# A minibinder for 1-acyl-sn-glycerol-3-phosphate acyltransferase

Target, from the Terrabacteria group: MPVSLLFRTVRAIQTWIAMTGIRLTARYIFRLRIEVAGRAQIPRGEALIVVGGPHRNWIDGFLMLFVMPNLPRMVFLGSETAQRIWWRRLVLWLTGAFQPVSTTSALNRDALEAGLGVLGRGERLGIFPEGWDHMTDPAREIGNLRRGVAFLAQHSQCRVLPISFAGTTELWRGKTLRVQIGTPIAPPAPESGKATQLTWSESLRATLQAQQPADPPTRPLHEREWPWLTTWLD

Starting binder, 71 residues: HKLNYFQQFFLFYFLVQGNEAIADEFDKVFKKIKAKGDGKATLEEFLDLAKEETPKVDEENVKIARLFFGQ

The predicted pose of the binder on its target:
Amino acid sequence: MPVSLLFRTVRAIQTWIAMTGIRLTARYIFRLRIEVAGRAQIPRGEALIVVGGPHRNWIDGFLMLFVMPNLPRMVFLGSETAQRIWWRRLVLWLTGAFQPVSTTSALNRDALEAGLGVLGRGERLGIFPEGWDHMTDPAREIGNLRRGVAFLAQHSQCRVLPISFAGTTELWRGKTLRVQIGTPIAPPAPESGKATQLTWSESLRATLQAQQPADPPTRPLHEREWPWLTTWLD
Amino acid sequence: HKLNYFQQFFLFYFLVQGNEAIADEFDKVFKKIKAKGDGKATLEEFLDLAKEETPKVDEENVKIARLFFGQ
């Protein structure tokens, strides 16, 4: 058997197990009520840039995986040093969705090249483009998007699927979470300049903000089952 | 303890995070192991050869592999 075929076979099995495990865990262990709107808008069988916002918690990536079709697989890029706790890293590896990249604060080139590689293979690239300074902000407002998303869309010519979340800042067993899937957005034209990329990025931010679902019901802290879920996979 | 073909494959798959673009590098590693003996290798022998064949081996996953297989 060719090794490349064996890799593809093992990856398909891993993806199936991971996606089934994510869905069963959410439903039966965490008892999350994930209300999804707009599933019919998800393009099938094409490479996509899947953009999420607001990004407020570890669960946001798993929500993307939960709502998207199993194939083509989704990949999130992160620093090769981003998770040093071995059991959390093993959980991320089991999803098959985490691809570490070598990055420094001064150079995002490796991440952009890796992202274009993901899209060039026909896979989906999951992105939370608000940057890290908004992760601790409880506000519903979606912050300014980093230019990398416009660059990736422009140079890949892949469509961008906007996904908006509500209820993810704090978690407990049985919580309602809401996910709105929007209409795919065309990439910037090839050869777009910086001004066009900025306008396009603002349009994406505004779309994420406008489609954001209403906040789900909340509970007082003392009535929350398993409130440690909020920080479980930070 | 020595790793058989499948244990070497899954270890390599884990070390490169399932990156299909470097799947063929596993064949190069295994050919070197087979040339030296019966196609089996200790964990450290395999890790040394894997790192030699590709810089794409994830060093954090090497640490995890040693945690689970190094006993």
């Amino acid at each position: 058997m060719p090794v490349s075929l064996l890799f593809r076979t093992v990856r398909a099995i891993q993806t199936w197990i991971a996606m089934t495990g994510i869905r069963l865990t959410a439903r039966y262990i965490f008892r999350l009520r994930i209300e999804v709107a707009g599933r019919a808008q998800i393009p099938r069988g094409e490479a996509l840039i899947v953009v999420g916002g607001p990004h407020r918690n570890w669960i946001d990536g798993f929500l993307m995986l939960f709502v998207m079709p199993n194939l083509p697989r989704m990949v999130f890029l992160g620093s090769e040093t981003a998770q040093r706790i071995w059991w959390r890293r093993l959980v991320l590896w089991l999803t098959g969705a985490f691809q570490p990249v070598s990055t420094t604060s001064a150079l995002n080139r490796d991440a952009l090249e890796a992202g274009l590689g993901v899209l060039g293979r026909g896979e989906r690239l999951g992105i939370f483009p608000e940057g890290w300074d908004h992760m601790t902000d409880p506000a519903r407002e979606i912050g300014n998007l980093r230019r990398g998303v416009a660059f990736l869309a422009q140079h890949s010519q892949c469509r961008v699927l906007p996904i908006s979340f509500a209820g993810t800042t704090e978690l407990w067993r049985g919580k309602t979470l809401r996910v709105q899937i929007g209409t795919p957005i065309a990439p910037p034209a090839p050869e777009s300049g910086k001004a066009t990329q900025l306008t396009w990025s603002e349009s994406l931010r505004a779309t994420l903000q406008a489609q954001q679902p209403a906040d789900p019901p909340t509970r007082p802290l003392h009535e929350r089952e398993w409130p440690w879920l909020t920080t479980w996979l930070d | 303890h020595k790793l058989n073909y499948f244990q070497q494959f899954f270890l390599f798959y884990f070390l490169v995070q399932g990156n299909e673009a470097i799947a063929d590098e596993f064949d190069k590693v295994f050919k070197k192991i087979k040339a030296k003996g019966d196609g089996k290798a200790t964990l450290e022998e395999f890790l040394d050869l894997a790192k030699e064949e590709t810089p794409k081996v994830d060093e954090e996953n090497v640490k995890i592999a040693r945690l689970f297989f190094g006993q």

The site includes a largely hydrophobic helical face of the target (V3, L6, F7, V10), a patch around W86, L90 and W93, and charged residues such as R11 and R89. Every structure and binding effect here is computed, not measured. Swaps always name binder residues.

## The loops and the edges of the site

Q: Trial 1 makes Q17P and D58S in the starting binder. Loop residue Q17 rests on target W93 and P100, while D58 forms a salt bridge with target R89. What happens?

A: Predicted binding is improved, and both swaps carry forward. P17 keeps the P100 contact, S58 hydrogen-bonds to target E80 and R89, and binder E59's backbone reaches E80. Proline may stiffen its loop, and neutral serine may suit a spot between opposite charges.

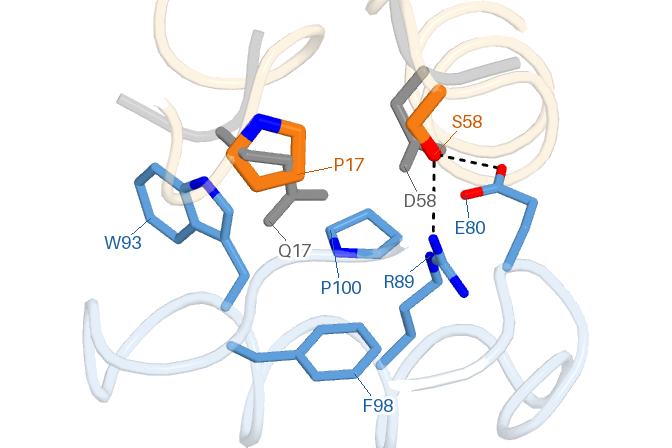
Q17P and D58S near target E80, R89, W93 and P100, with old side chains gray, new ones orange and target residues blue. In every panel, a dashed line is a polar contact in that particular model; the description keeps to bonds found in a majority of the models.

Q: Trial 2 tries F10M, E20A and F26Y. F10 lies against target V10, E20 now pairs with target R121, and F26 grazes target V3. How does it fare?

A: Predicted binding is sharply reduced, with no reliable placement of the binder. Losing a salt bridge and a helix 1 ring could both contribute.

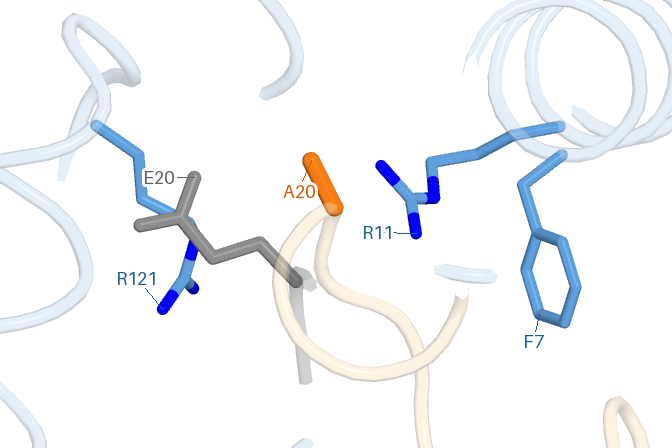
E20A with target F7, R11 and R121.

Q: Trial 3 combines I22F, L49E and F69L. Only I22, in helix 2, has a steady contact, with target F7. What follows?

A: Predicted binding is improved, making this the running best. F22 spans target V3 and F7, while binder F6 and F9 gain contacts on the same helix. The larger ring plausibly fills out this hydrophobic face, though the other swaps, still away from the target, may contribute.

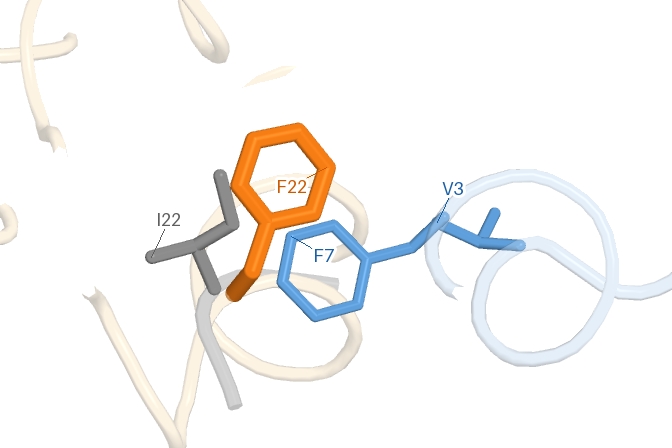
I22F beside target V3 and F7.

Q: Trial 4 introduces V16T, A35E and F68I. F68, in helix 4, leans on target W86; the others make no lasting contact. What is the effect?

A: Predicted binding is improved, and all three swaps stay. None of the new residues steadily touches the target. Binder E20 gains a salt bridge to target R11 but nears negative E123, and binder E60 loses target R84. These contacts do not clearly explain the gain.

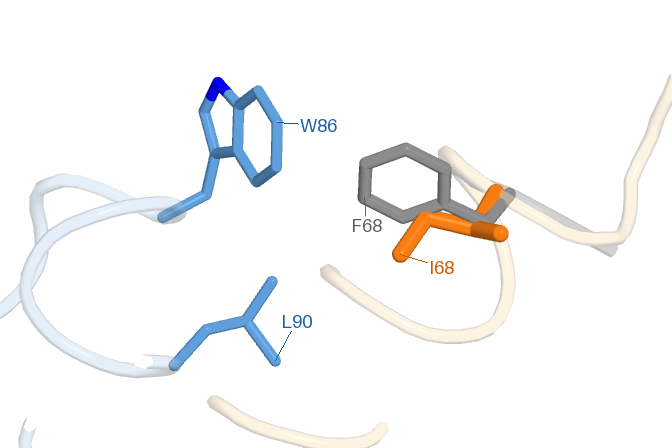
F68I near target W86 and L90.

## The hydrophobic face and the polar patch

Q: Trial 5 makes F9V, Y13T and E60Y. In helix 1, F9 covers target V3, L6, F7 and V10, while Y13 meets F7, V10 and W93 and hydrogen-bonds to Q14. E60 touches target E80 and R89. What results?

A: Predicted binding is greatly reduced, and the pose becomes uncertain. Short, branched side chains probably cannot cover what the rings did.

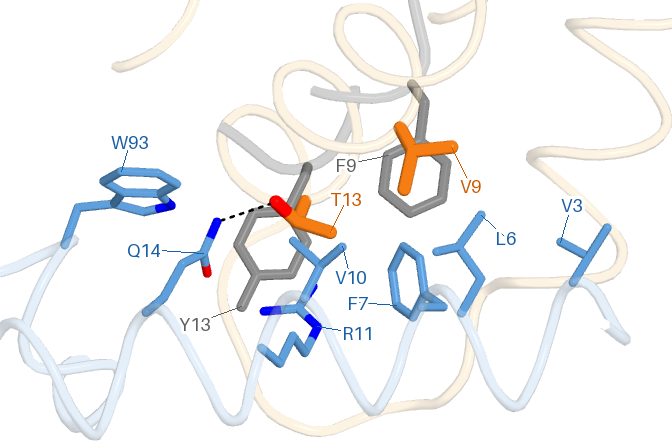
Y13T and F9V facing target V3, L6, F7, V10, Q14 and W93.

Q: Trial 6 joins Y13S, at that same tyrosine, with F26V and D27M, where both old residues touch target V3. What changes?

A: No dependable complex emerges, and predicted binding is much reduced. Serine keeps a hydroxyl but likely lacks the reach and surface of tyrosine.

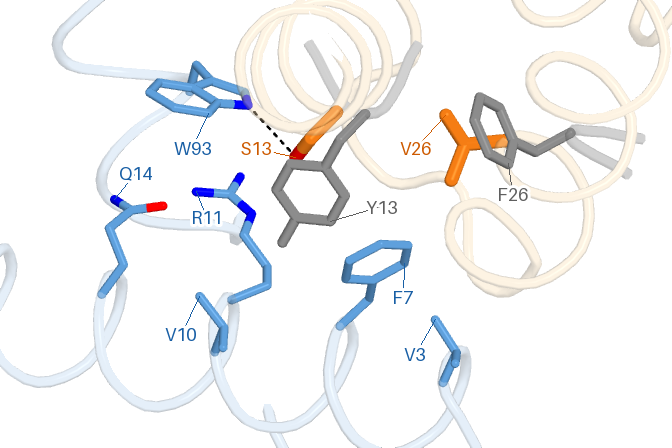
Y13S and F26V with target V3, F7, V10, Q14 and W93.

Q: Trial 7 tests F6L, E59V and E60Q. F6 contacts target L6. Both glutamates hydrogen-bond to target E80 through their backbones, and E60 also lies against R89. What is expected?

A: Predicted binding is steeply reduced, leaving the pose unsettled. Backbone bonds need no particular side chain, so lost negative charge near R89, altered local shape or the missing ring may be responsible.

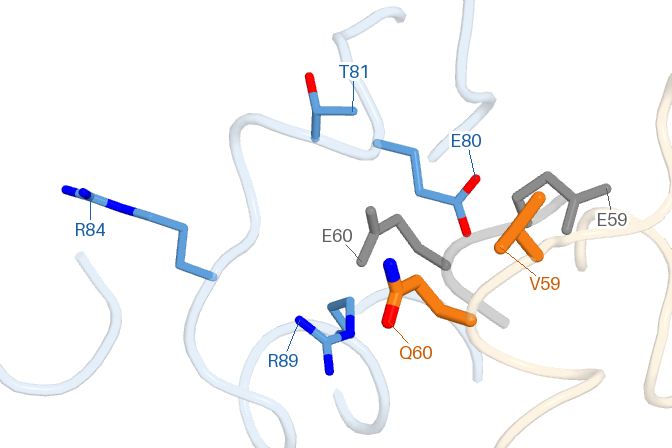
E60Q and E59V near target E80, R84 and R89.

Q: Trial 8 applies P17Q, F22L and S58N. P17 sits on target W93 and P100, F22 on V3 and F7, and S58 bonds to E80 and R89. How does it compare?

A: Predicted binding is heavily reduced. Q17 touches W93 and makes a backbone bond to target R11, but L22 and N58 lose steady contact. Leucine may be too small here, and asparagine may not fit serine's bonding geometry.

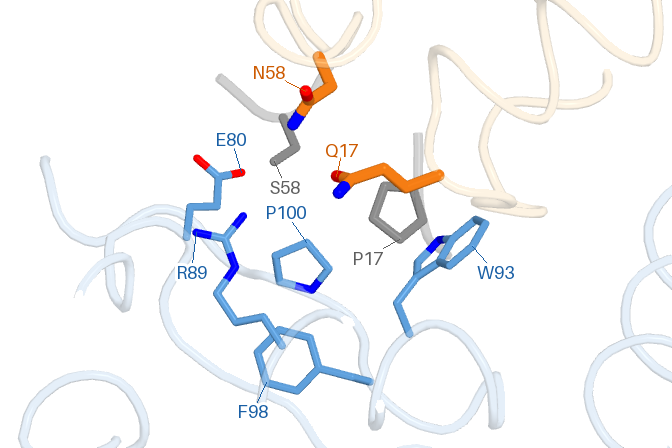
P17Q and S58N with target E80, R89, W93 and P100.

Q: Trial 9 pairs F9V with N19V. F9 spans the target's V3-to-V10 face, and loop residue N19 brushes F7. What happens?

A: Predicted binding is again far reduced, without a trustworthy pose. Since N19 contributes little contact, F9V is the likelier cause, although valine could also distort the loop.

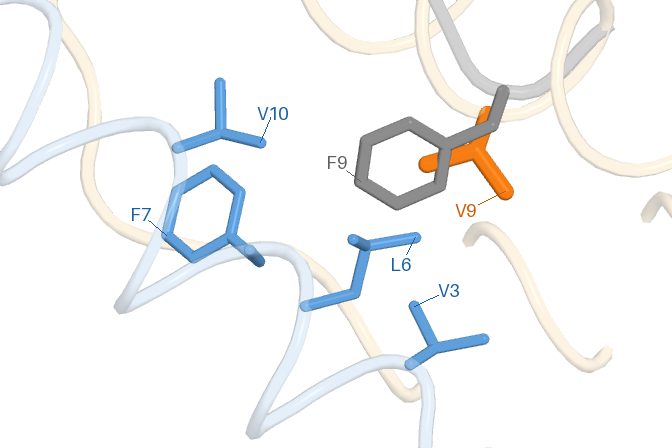
F9V opposite target V3, L6, F7 and V10.

Q: Trial 10 brings Y5I, F10Y and A23L. Y5 skims target V3, F10 meets V10, and A23 nestles against V3 and S4. What is the result?

A: The binder cannot be placed with confidence, and predicted binding is strongly reduced. Leucine may crowd alanine's space, or the added hydroxyl may sit poorly beside V10.

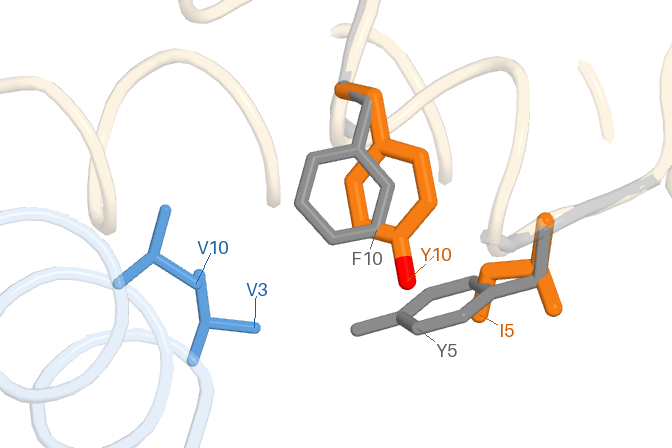
F10Y and Y5I overlaid on the earlier pose, with target V3 and V10.

## Around target F7, R89 and W93

Q: Trial 11 makes Y13E, P17K and F22H. Y13 and P17 share target W93, while Y13 and F22 share F7. What follows?

A: Predicted binding is severely reduced, and no clear pose remains. Charged or polar groups are probably costly to bury against these aromatic surfaces.

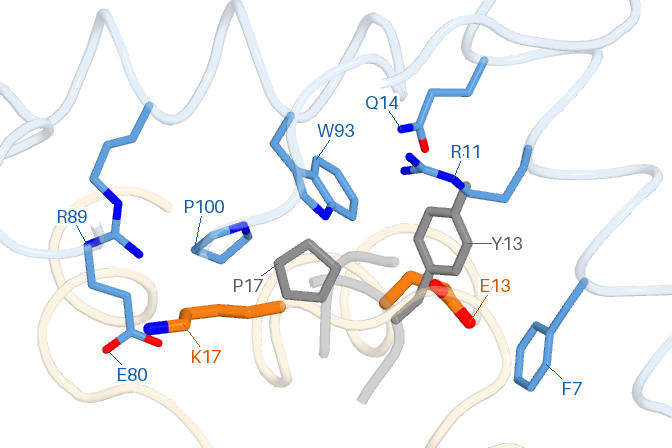
Y13E and P17K near target F7, Q14, W93 and P100.

Q: Trial 12 tries Y5L and N61Q. Y5 hardly reaches target V3, and N61, in helix 4, hydrogen-bonds to target R89. How does it fare?

A: Predicted binding is reduced by a wide margin. Neither new residue holds a contact, and binder F6, F14 and P17 lose target L6, L90 and P100, respectively. Glutamine's extra carbon may misplace the amide, though Y5L could share the blame.

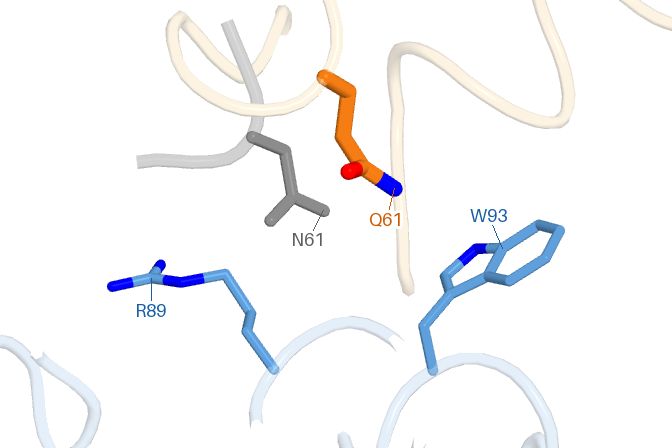
N61Q beside target R89 and W93.

Q: Trial 13 combines Y13H and L67I. Y13 bridges target F7, V10, Q14 and W93, and L67 rests on W86. What is the effect?

A: Predicted binding is greatly reduced, with the pose in doubt. Histidine is aromatic but smaller and more polar, so it may not substitute for tyrosine. Isoleucine's branching could also disturb helix 4.

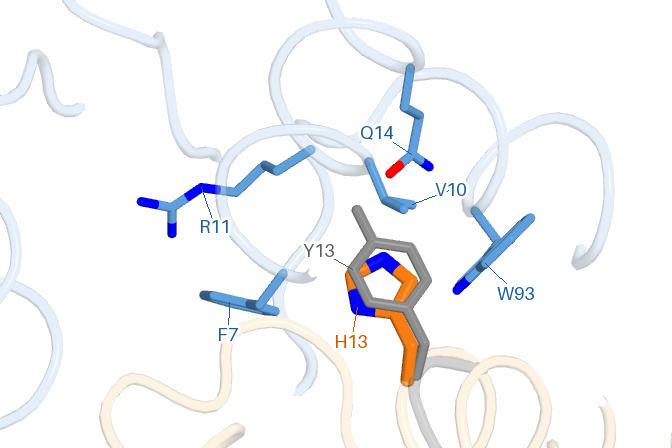
Y13H overlaid on the earlier pose, with target F7, V10, Q14 and W93.

Q: Trial 14 introduces F14M, P17L and N19Y. F14 lies on target L90 and W93, P17 on W93 and P100, and N19 just reaches F7. What results?

A: No convincing arrangement is found, and predicted binding is much reduced. Replacing both rings beside W93 with flexible chains may loosen that patch.

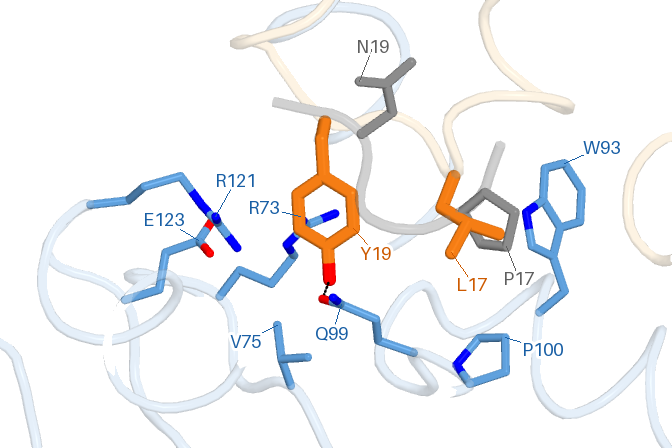
P17L and N19Y near target W93, P100 and R121.

Q: Trial 15 tests N19Q, F22W and F26M. N19 grazes target F7, F22 covers V3 and F7, and F26 touches V3. What changes?

A: Predicted binding is sharply reduced, and the placement is unreliable. Tryptophan may be too bulky here, but its effect cannot be separated from the others.

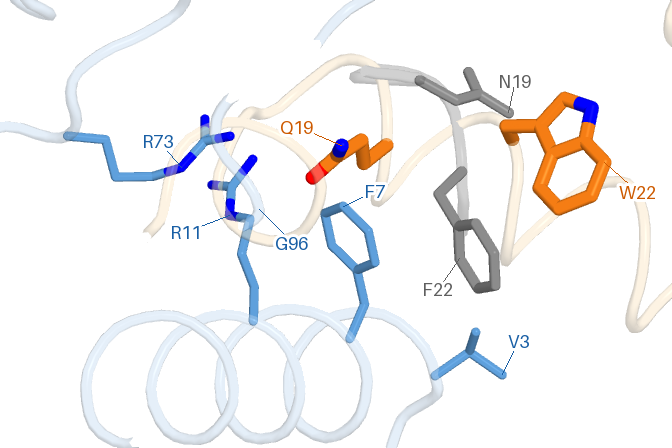
F22W and N19Q overlaid on the earlier pose, with target V3, F7 and R11.

Q: Trial 16 couples F9V with F14W. F9 faces target V3, L6, F7 and V10, and F14 faces L90 and W93. What is expected?

A: Predicted binding is far reduced, with no secure pose. Every variant carrying F9V has fared this way, so little can be inferred about W14.

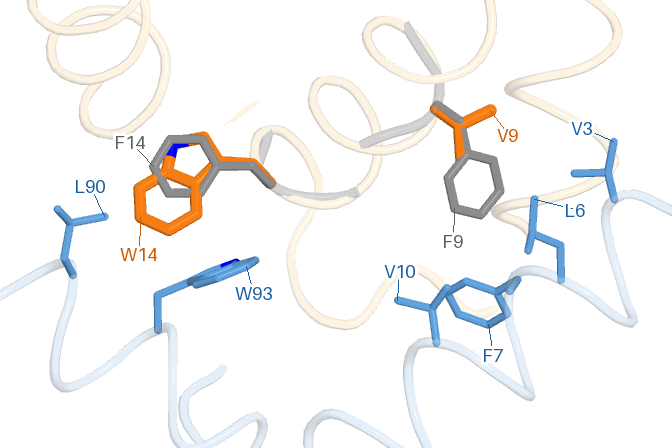
F9V and F14W overlaid on the earlier pose, with target F7, V10, L90 and W93.

Q: Trial 17 makes E20D, F22I and I68Y. E20 forms salt bridges with target R11 and R121, F22 spans V3 and F7, and I68 has no steady partner. How does it compare?

A: Predicted binding is heavily reduced, even though Y68 reaches target W86. D20 touches R121 but loses both salt bridges, probably because it is shorter. I22 keeps only F7.

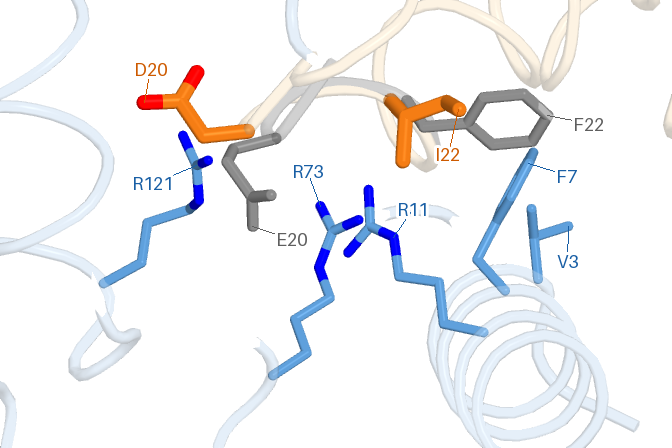
E20D and F22I with target V3, F7, R11 and R121.

## What the target wants

The best design comes from trial 4 and carries Q17P, D58S, I22F, L49E, F69L, V16T, A35E and F68I. Its predicted binding is greatly improved over the start, and its modelled interface is confident.

Final binder: HKLNYFQQFFLFYFLTPGNEAFADEFDKVFKKIKEKGDGKATLEEFLDEAKEETPKVSEENVKIARLILGQ

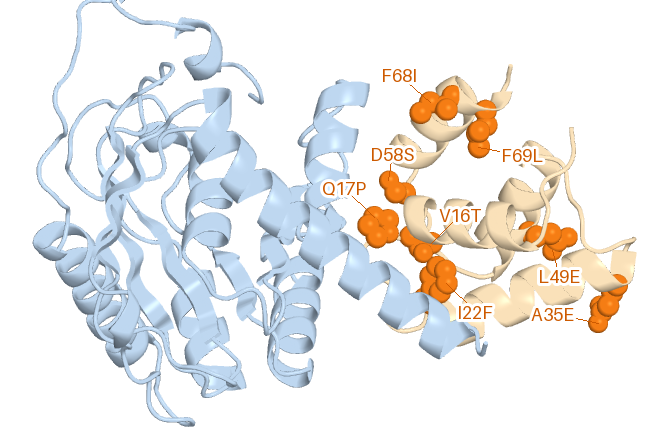
The final complex, with the target pale blue, the binder pale orange and side chains that differ from the start as orange spheres.

Because swaps came in groups, single-position preferences remain inferences. The predictions favor binder F9, Y13 and F22 on the target's V3-to-V10 face, with Y13 also bonding to Q14, supported by F6, F10, F26 and a small A23. On target W93, they favor binder F14 and a rigid P17.

At the polar edges, they favor glutamate at binder position 20, long enough to reach target R11 and R121, and compact hydrogen-bonding S58 and N61 beside target R89, with E60 nearby. Binder I64 and L67 cover target W86, so position 68 appears not to need a ring.

The predictions argue against shrinking the central aromatics or making them more polar, enlarging F22 to tryptophan, and changing the length of the polar side chains that reach the target's arginines.